A nanobody against a Devosia DUF5655 protein, swap by swap

The starting design is a nanobody that rests all three of its binding loops, CDR1 to CDR3, on the strands and neighboring loops and helix of a DUF5655 domain-containing protein from Devosia.

Target: MKRRRETTADAFLAPYPDARKIYPAIARAVAALEGVTVKVQKSQIGFSRAHPFAAVWVPEMQLRRPAAPLVLSVFLRHRDPSPRWTEIVEPAPGRFTHHLELNAPADADAEVTRWLKSAWDAAE

Starting design: QVQLVESGGGLVQAGGSLRLSCAASGSKSFTLAMGWYRQAPGKERELVAAIILRRRIEYADSVKGRFTISRDNAKNTVYLQMNSLKPEDTAVYYCNFKFGDFFGGQLSKADYWGKGTPVTVSS

The predicted pose of the binder on its target:
Amino acid sequence: MKRRRETTADAFLAPYPDARKIYPAIARAVAALEGVTVKVQKSQIGFSRAHPFAAVWVPEMQLRRPAAPLVLSVFLRHRDPSPRWTEIVEPAPGRFTHHLELNAPADADAEVTRWLKSAWDAAE
Amino acid sequence: QVQLVESGGGLVQAGGSLRLSCAASGSKSFTLAMGWYRQAPGKERELVAAIILRRRIEYADSVKGRFTISRDNAKNTVYLQMNSLKPEDTAVYYCNFKFGDFFGGQLSKADYWGKGTPVTVSS
Repeated sequence: MKRRRETTADAFLAPYPDARKIYPAIARAVAALEGVTVKVQKSQIGFSRAHPFAAVWVPEMQLRRPAAPLVLSVFLRHRDPSPRWTEIVEPAPGRFTHHLELNAPADADAEVTRWLKSAWDAAE
Repeated sequence: QVQLVESGGGLVQAGGSLRLSCAASGSKSFTLAMGWYRQAPGKERELVAAIILRRRIEYADSVKGRFTISRDNAKNTVYLQMNSLKPEDTAVYYCNFKFGDFFGGQLSKADYWGKGTPVTVSS
């Protein structure tokens, strides 16, 4: 009998207890933004307005080995100068994906909230 | 298209040193992991050292204290400094890059391997 284990954030994160402890802080920051669609996909939890603006994913799921519990990816129209980002890539001209390792709920701080708001602003 | 260019292998006496390098070109995707594996004749391929998400470093127990992995982000290159080499380190060494990307807002992963660099440590 097949359950709906992959249709909710809880089901997606169930195998990853450290990620599950952190995700609510991101979800709260996103819930403060208007008009966000949360989509649980095969490899990520995506956040969209008219366009995608952020996602979270579990490195252990991709790597099959211990890693940071959760990564936040933030889609901006500029390269943010903060040294805090794990990596910034430009997959298309003028589109910058910023990756941040999250190791504890407190890592989802005011700076992260501002970055999510900035990405949300750019995604209308 | 990603291409990996390995260098630095060869023959060395026990106690000696070698430095392997592997440069990745053509990628516009973020790096999930980069590192080195090795395979000795008759054995399975094993992890030697890896950098995960550009920060976390792992080593096989057999090489800790002797090998050092590092990276040059500007050249998208991973290095393996191998010191105090032993005959047991004789193997073909493979670099590995694991990339991720958000095409259309969905994460996908691509895994690339070098052709391999022979290392022989004579006693």

Residues are numbered sequentially along each chain, not by an antibody scheme. The binder's Phe30, Leu32, Phe102 and Leu107 gather around target Trp57. From CDR2, Arg54 forms a salt bridge with target Glu87, and Glu58 forms one with target Arg65. All structures and outcomes here are computed, so they are plausible but untested by experiment.

Each variant swaps binder residues in the parent, the best design up to that point, and is compared with it.

What does Glu58Asp + Gln106Ile do? Glu58 in CDR2 pairs with target Arg65, while Gln106 in CDR3 only grazes target Gln41 and Gln44.

Prediction: The calculation favors the pair, and this variant becomes the parent. Asp58 keeps the salt bridge, and Ile106 stays at the fringe. A shorter acid may hold the arginine with less loss of freedom, but the contacts show no clear cause, and neither swap can be credited alone.

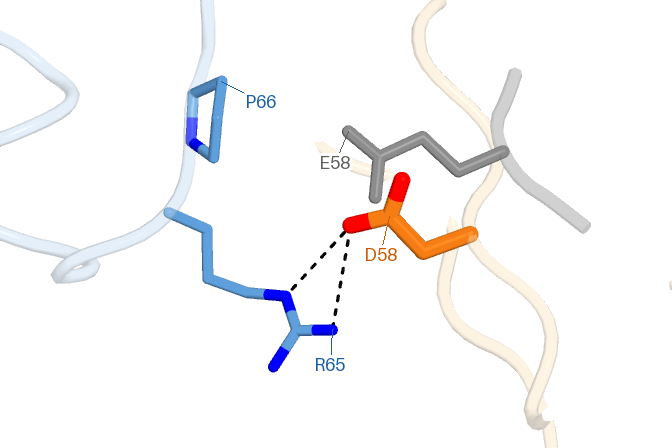
Glu58Asp beside target Arg65 and Pro66, with the old side chain gray, the new one orange and target residues blue. Throughout, dashed lines are the polar contacts of just the one model drawn; the text follows the consensus of the predictions, so the two can differ.

What follows from Phe30Lys? This CDR1 ring lies against target Trp57, Glu87, Val89 and His99.

Prediction: Predicted affinity falls sharply, and Phe30 stays. The binder can no longer be placed reliably, so the lysine's contacts are unknown. A flexible, charged chain is probably a poor substitute for a nonpolar ring on this partly aromatic surface, even with a glutamate nearby.

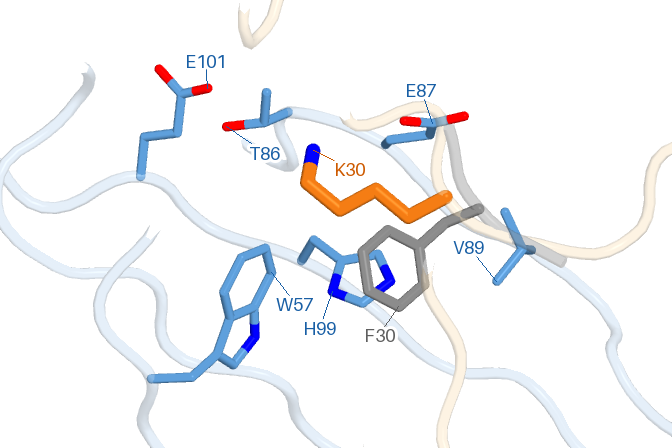
Phe30Lys among target Trp57, Glu87, Val89 and His99.

How does Lys109Thr fare? Lys109 in CDR3 donates a hydrogen bond to the backbone of target Gln62.

Prediction: Modelled affinity rises, and the swap is carried forward. Thr109 both hydrogen-bonds to that glutamine and nestles against it. Binder Leu32 gains contact with target Gln62 and Leu63, and binder Lys98 with the same leucine, although some contacts elsewhere are lost. The short polar side chain may let the binder settle closer to this helix.

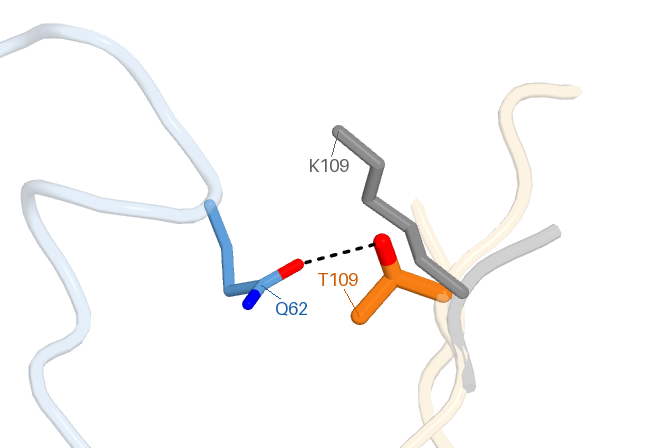
Lys109Thr next to target Gln62.

What happens with Ala33Leu? Ala33 in CDR1 is just within reach of target Leu63.

Prediction: Computed affinity is essentially unchanged, and the parent keeps alanine. Leu33 does rest on target Leu63, and binder Ile52 regains target Arg65, but binder Leu107 loses target Ser43. There appears to be room for a larger side chain, with little reward for filling it.

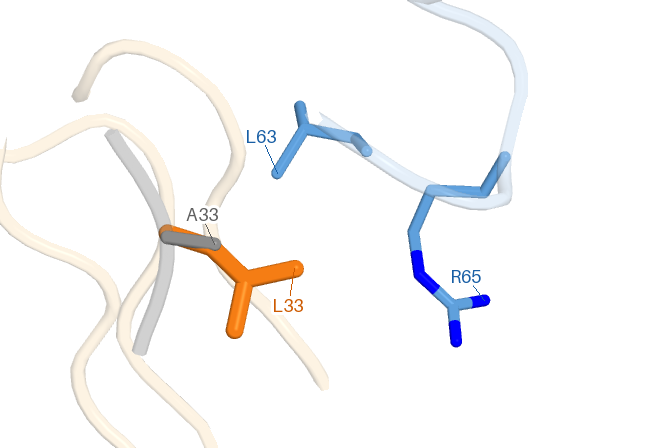
Ala33Leu near target Leu63 and Arg65.

What about Arg54Tyr + Leu107Phe + Thr109Val? Arg54 in CDR2 touches target Glu87 and hydrogen-bonds to the backbone of target Thr86. In CDR3, Leu107 meets target Ser43, Gln44, Trp57 and Gln62, and Thr109 hydrogen-bonds to target Gln62.

Prediction: The combination is disfavored by the calculation and dropped. Tyr54 hydrogen-bonds to target Glu87, and Phe107 occupies much the same site as the leucine. Val109 still touches target Gln62 but has no hydroxyl to bond with it. Losing that bond, or the positive charge beside the glutamate, could account for the decline.

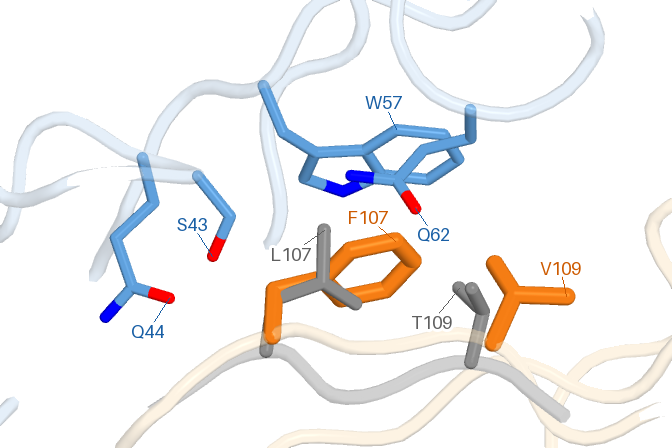
Leu107Phe + Thr109Val with target Ser43, Gln44, Trp57 and Gln62.

What comes of Lys28Ile + Ser29Gly + Asp101Val? All three make only glancing contact: in CDR1, Lys28 with target Val89, Glu90 and Pro91 and Ser29 with target Glu87 and Val89, and in CDR3, Asp101 with target Pro91.

Prediction: Predicted affinity rises, and all three swaps enter the parent. Ile28 and Gly29 remain peripheral, while Val101 now sits against target Pro91 and binder Phe102 regains target Gln44. A proline ring plausibly suits valine better than a charged aspartate, and glycine may ease the CDR1 backbone, though their shares cannot be separated.

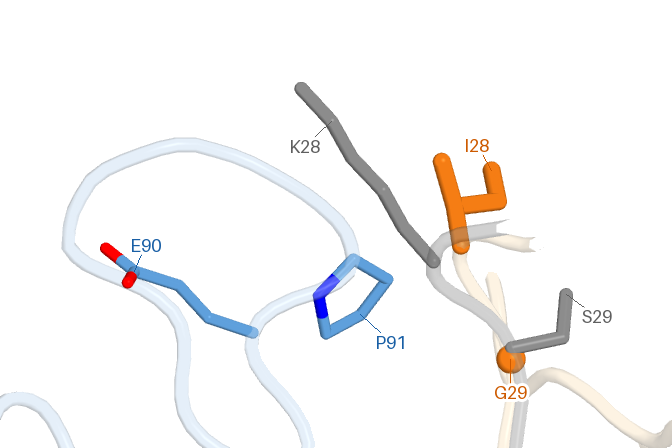
Lys28Ile + Ser29Gly near target Glu90 and Pro91.

How does the design respond to Leu53Tyr? Leu53 in CDR2 leans on target Pro59 and Glu101.

Prediction: Expected affinity falls, so leucine is retained. Tyr53 keeps those partners and adds target Trp57 and Val71. However, binder Phe30 and Thr31 lose their hold on target Glu87, including a backbone hydrogen bond. The larger ring seems to win its contacts at the expense of CDR1.

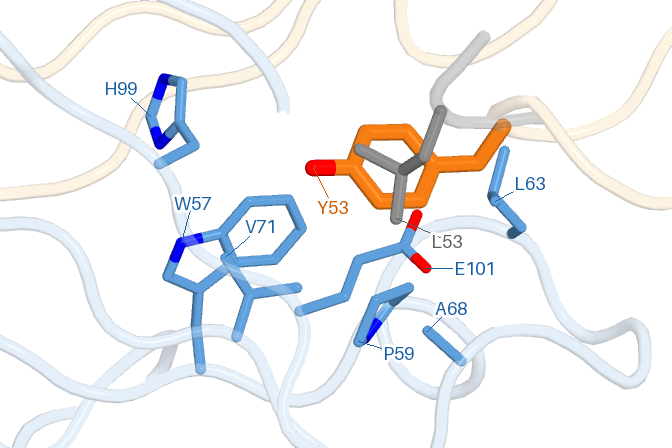
Leu53Tyr among target Trp57, Pro59, Val71 and Glu101.

What is the effect of Phe30Met + Thr109Phe? Phe30 covers target Trp57, Glu87, Val89 and His99, and Thr109 hydrogen-bonds to target Gln62.

Prediction: The calculation disfavors this variant, and the parent stands. Met30 keeps target Trp57 and His99 but trades the others for target Val71 and Thr86. Phe109 spreads over target Ser43, Trp57 and Gln62 without the hydrogen bond. Either the missing ring at position 30 or the missing hydroxyl at 109 may be responsible.

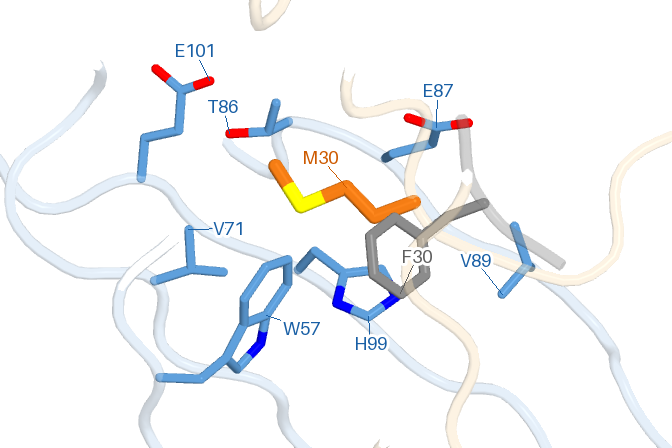
Phe30Met with target Trp57, Val71, Thr86 and His99.

Where does Ala50Lys + Leu107Phe lead? Ala50 in CDR2 has no lasting contact with the target. Leu107 rests on target Trp57 and Gln62, with a backbone hydrogen bond to target Gln44.

Prediction: Modelled affinity falls, and neither swap is kept. Lys50 finds no target partner. Phe107 preserves the leucine's contacts and also presses on target Gln44, while binder Leu32 loses target Gln62. Both variants containing Phe107 are disfavored, which suggests the ring is too bulky, but it is never tested alone.

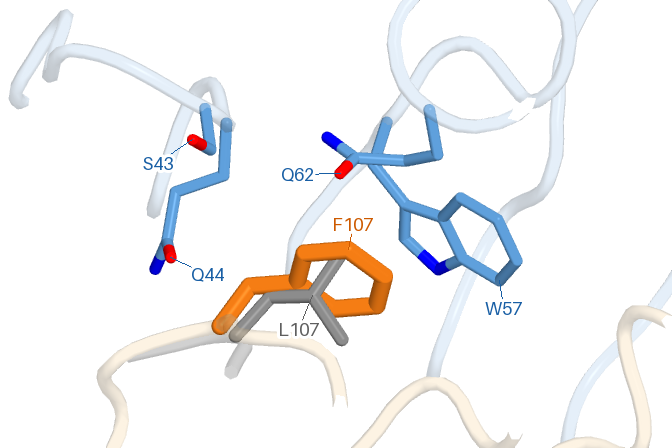
Leu107Phe beside target Ser43, Gln44, Trp57 and Gln62.

What does Gly29Val change? Gly29 in CDR1 only skims target Glu87 and Val89.

Prediction: The swap is disfavored by the calculation, and glycine remains. Val29 makes the same faint contacts. Binder Ser27 gains a backbone hydrogen bond with target Glu90, but binder Ile52 and Val101 lose target Leu63 and Pro91, respectively. A branched residue may bend the loop into a less suitable shape.

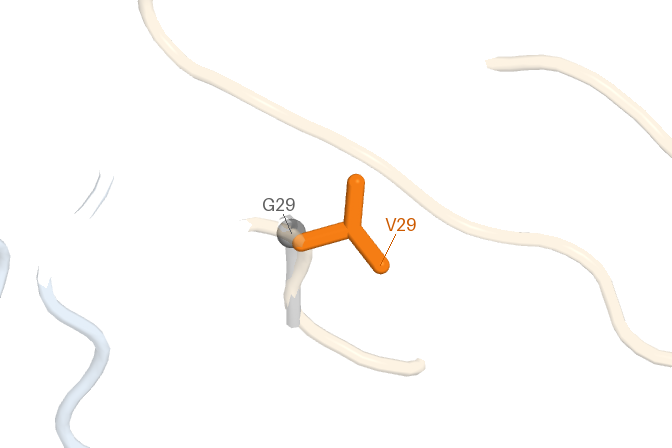
Gly29Val, with no target residue close enough to be drawn.

How does Thr31Leu + Phe102Tyr turn out? Thr31 in CDR1 makes a backbone hydrogen bond to target Glu87. Phe102 in CDR3 is surrounded by target Gln44, Ala55, Trp57, Ser73, Phe75 and His99.

Prediction: Predicted affinity falls steeply, and the variant is set aside. Tyr102 stays in the pocket and adds hydrogen bonds to target Gln44 and Trp57, while Leu31 has no stable partner. The lost CDR1 bond may be to blame, or burying a hydroxyl may cost more than its new bonds repay.

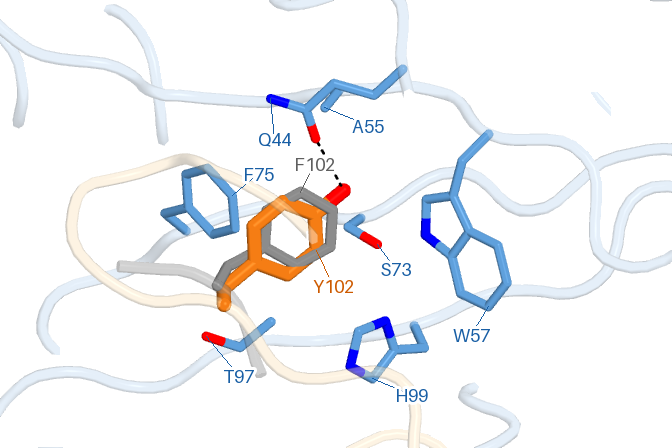
Phe102Tyr among target Gln44, Trp57, Phe75 and His99.

And Phe102Ile? The parent's ring occupies that same pocket, with target Trp57, Phe75 and His99 as aromatic neighbors.

Prediction: The calculation strongly disfavors it, so Phe102 stays. Of the pocket residues, Ile102 touches only target Phe75. Being hydrophobic is apparently not enough, since a short, branched chain cannot span the space that a flat ring fills.

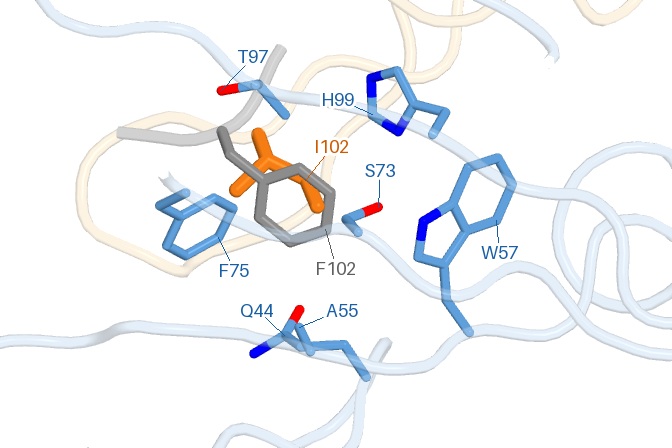
Phe102Ile with target Ala55, Trp57, Ser73, Phe75 and His99.

What results from Gly29Thr + Thr31Asp + Arg54Ile? All three lie by target Glu87: Gly29 brushes it, Thr31 bonds to it through the backbone, and Arg54 rests against it.

Prediction: Computed affinity falls a long way, leaving the parent in place. Thr29 just reaches target Val89, Ile54 moves to target Thr86, and Asp31 puts a negative charge close to target Glu87. Repulsion, compounded by removal of the arginine, is a likely cause, though losing the glycine may contribute.

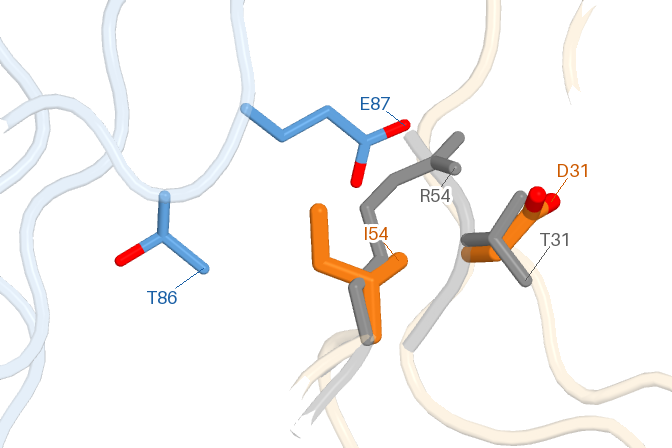
Thr31Asp + Arg54Ile beside target Thr86 and Glu87.

What happens with Gly104Trp + Gly105Arg? Both CDR3 glycines lightly touch target Pro52, and Gly105 also grazes target Gln44 and Phe75.

Prediction: This pair is heavily disfavored by the calculation and discarded. Trp104 makes no consistent contact. Arg105 lies on target Pro52 and Phe75 and forms a backbone hydrogen bond to target Gln44, but approaches the like charge of target Arg95. That repulsion may hurt, and the loop may also need glycine's flexibility to turn.

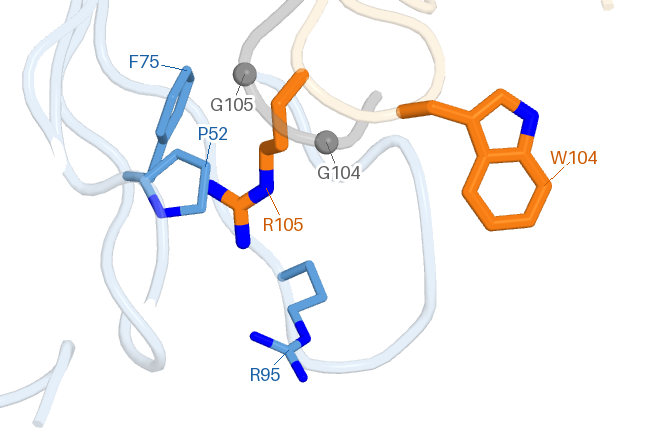
Gly104Trp + Gly105Arg near target Pro52, Phe75 and Arg95.

How does Ile28Trp + Arg56Asp compare? Ile28 sits loosely by target Val89, Glu90 and Pro91. Arg56 in CDR2 lies along target Pro66 and hydrogen-bonds to its backbone.

Prediction: Expected affinity falls, and the parent is unchanged. Trp28 merely brushes target Pro91, Asp56 loses steady contact, and the binder shifts on the target. Aspartate is short and cannot donate arginine's hydrogen bond, which may release an anchor, although the bulky tryptophan could also drive the shift.

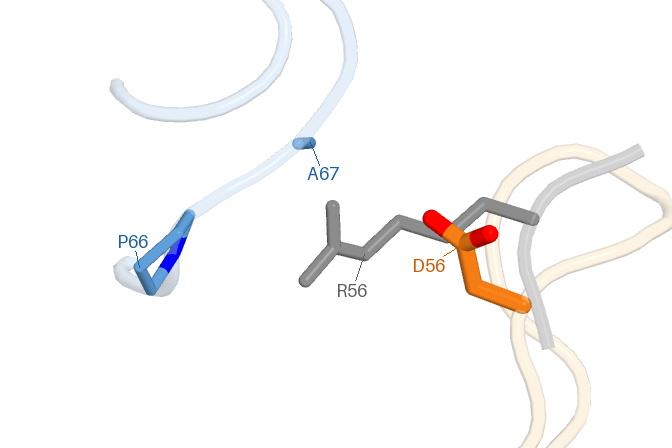
Arg56Asp next to target Pro66 and Ala67.

What does Gly105Leu do on its own? The glycine makes only light contact with target Gln44, Pro52 and Phe75.

Prediction: There is a large fall in predicted affinity, and Gly105 is kept. Leu105 lies against target Pro52 and Phe75, with a backbone hydrogen bond to target Gln44, while contacts in CDR1 and CDR2 rearrange. Since an uncharged residue also fares badly here, the common problem is probably bulk or backbone strain.

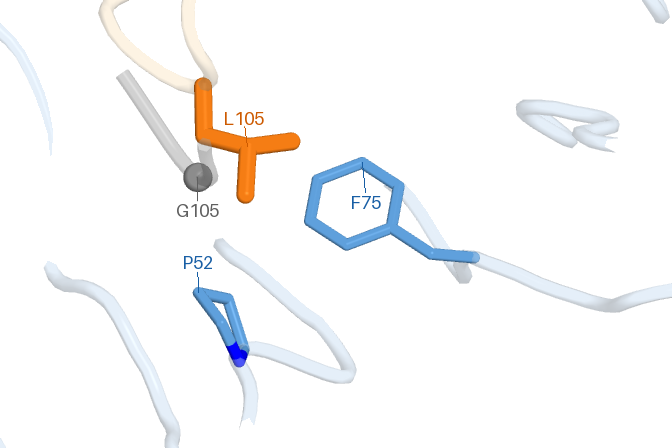
Gly105Leu beside target Pro52 and Phe75.

What about Phe30Tyr? It adds a hydroxyl to the CDR1 ring that contacts target Trp57, Glu87, Val89 and His99.

Prediction: Modelled affinity falls sharply, and phenylalanine is retained. Tyr30 hydrogen-bonds to target Glu101 and exchanges target Val89 for Thr86. Meanwhile, binder Leu32, Leu53 and Val101 lose target Gln62, Glu101 and Pro91, respectively. Accommodating the hydroxyl seems to disturb packing in all three loops, consistent with a site best suited to a plain ring.

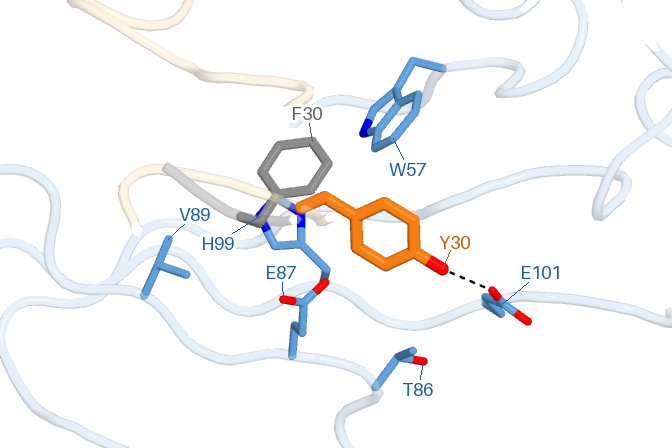
Phe30Tyr among target Trp57, Thr86, Glu87, His99 and Glu101.

The best design overall carries Lys28Ile + Ser29Gly + Glu58Asp + Asp101Val + Gln106Ile + Lys109Thr. The calculation favors it greatly over the start and models its interface with confidence.

Final design: QVQLVESGGGLVQAGGSLRLSCAASGSIGFTLAMGWYRQAPGKERELVAAIILRRRIDYADSVKGRFTISRDNAKNTVYLQMNSLKPEDTAVYYCNFKFGVFFGGILSTADYWGKGTPVTVSS

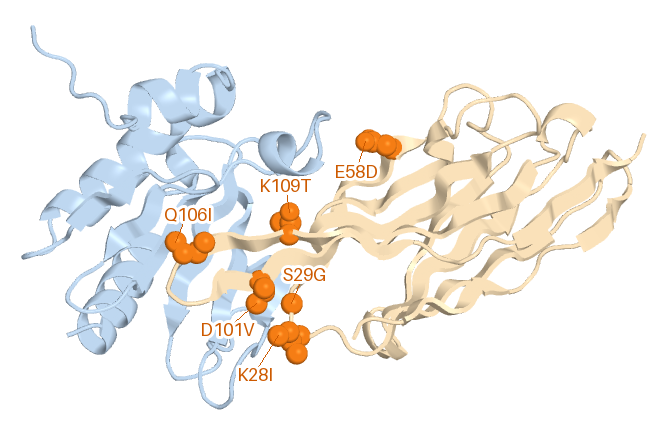
The final complex, with the target pale blue, the binder pale orange and side chains that differ from the start as orange spheres.

What does this target want from a binder? The predictions favor a nonpolar core around target Trp57, with phenylalanine at binder positions 30 and 102, flanked by Leu32 and Leu107. They also favor a small hydrogen-bonding side chain, threonine, at binder position 109 against target Gln62. Aspartate at binder position 58, facing target Arg65, and valine at 101, on target Pro91, belong to favored combinations, though neither is tested alone.

Around that core, the favored design keeps Thr31 and Arg54 by target Glu87, Leu53 and Arg55 by target Glu101, and Arg56 on target Pro66. Glycine is preferred at binder positions 29 and 105, probably for loop shape.

The predictions argue against replacing either core phenylalanine, enlarging binder Leu53 to tyrosine or adding bulk at those glycines. Less certainly, they discourage an acid near target Glu87 or a base near target Arg95. Extra contacts alone are a poor guide to predicted affinity, because a side chain that gains them often costs the other loops theirs.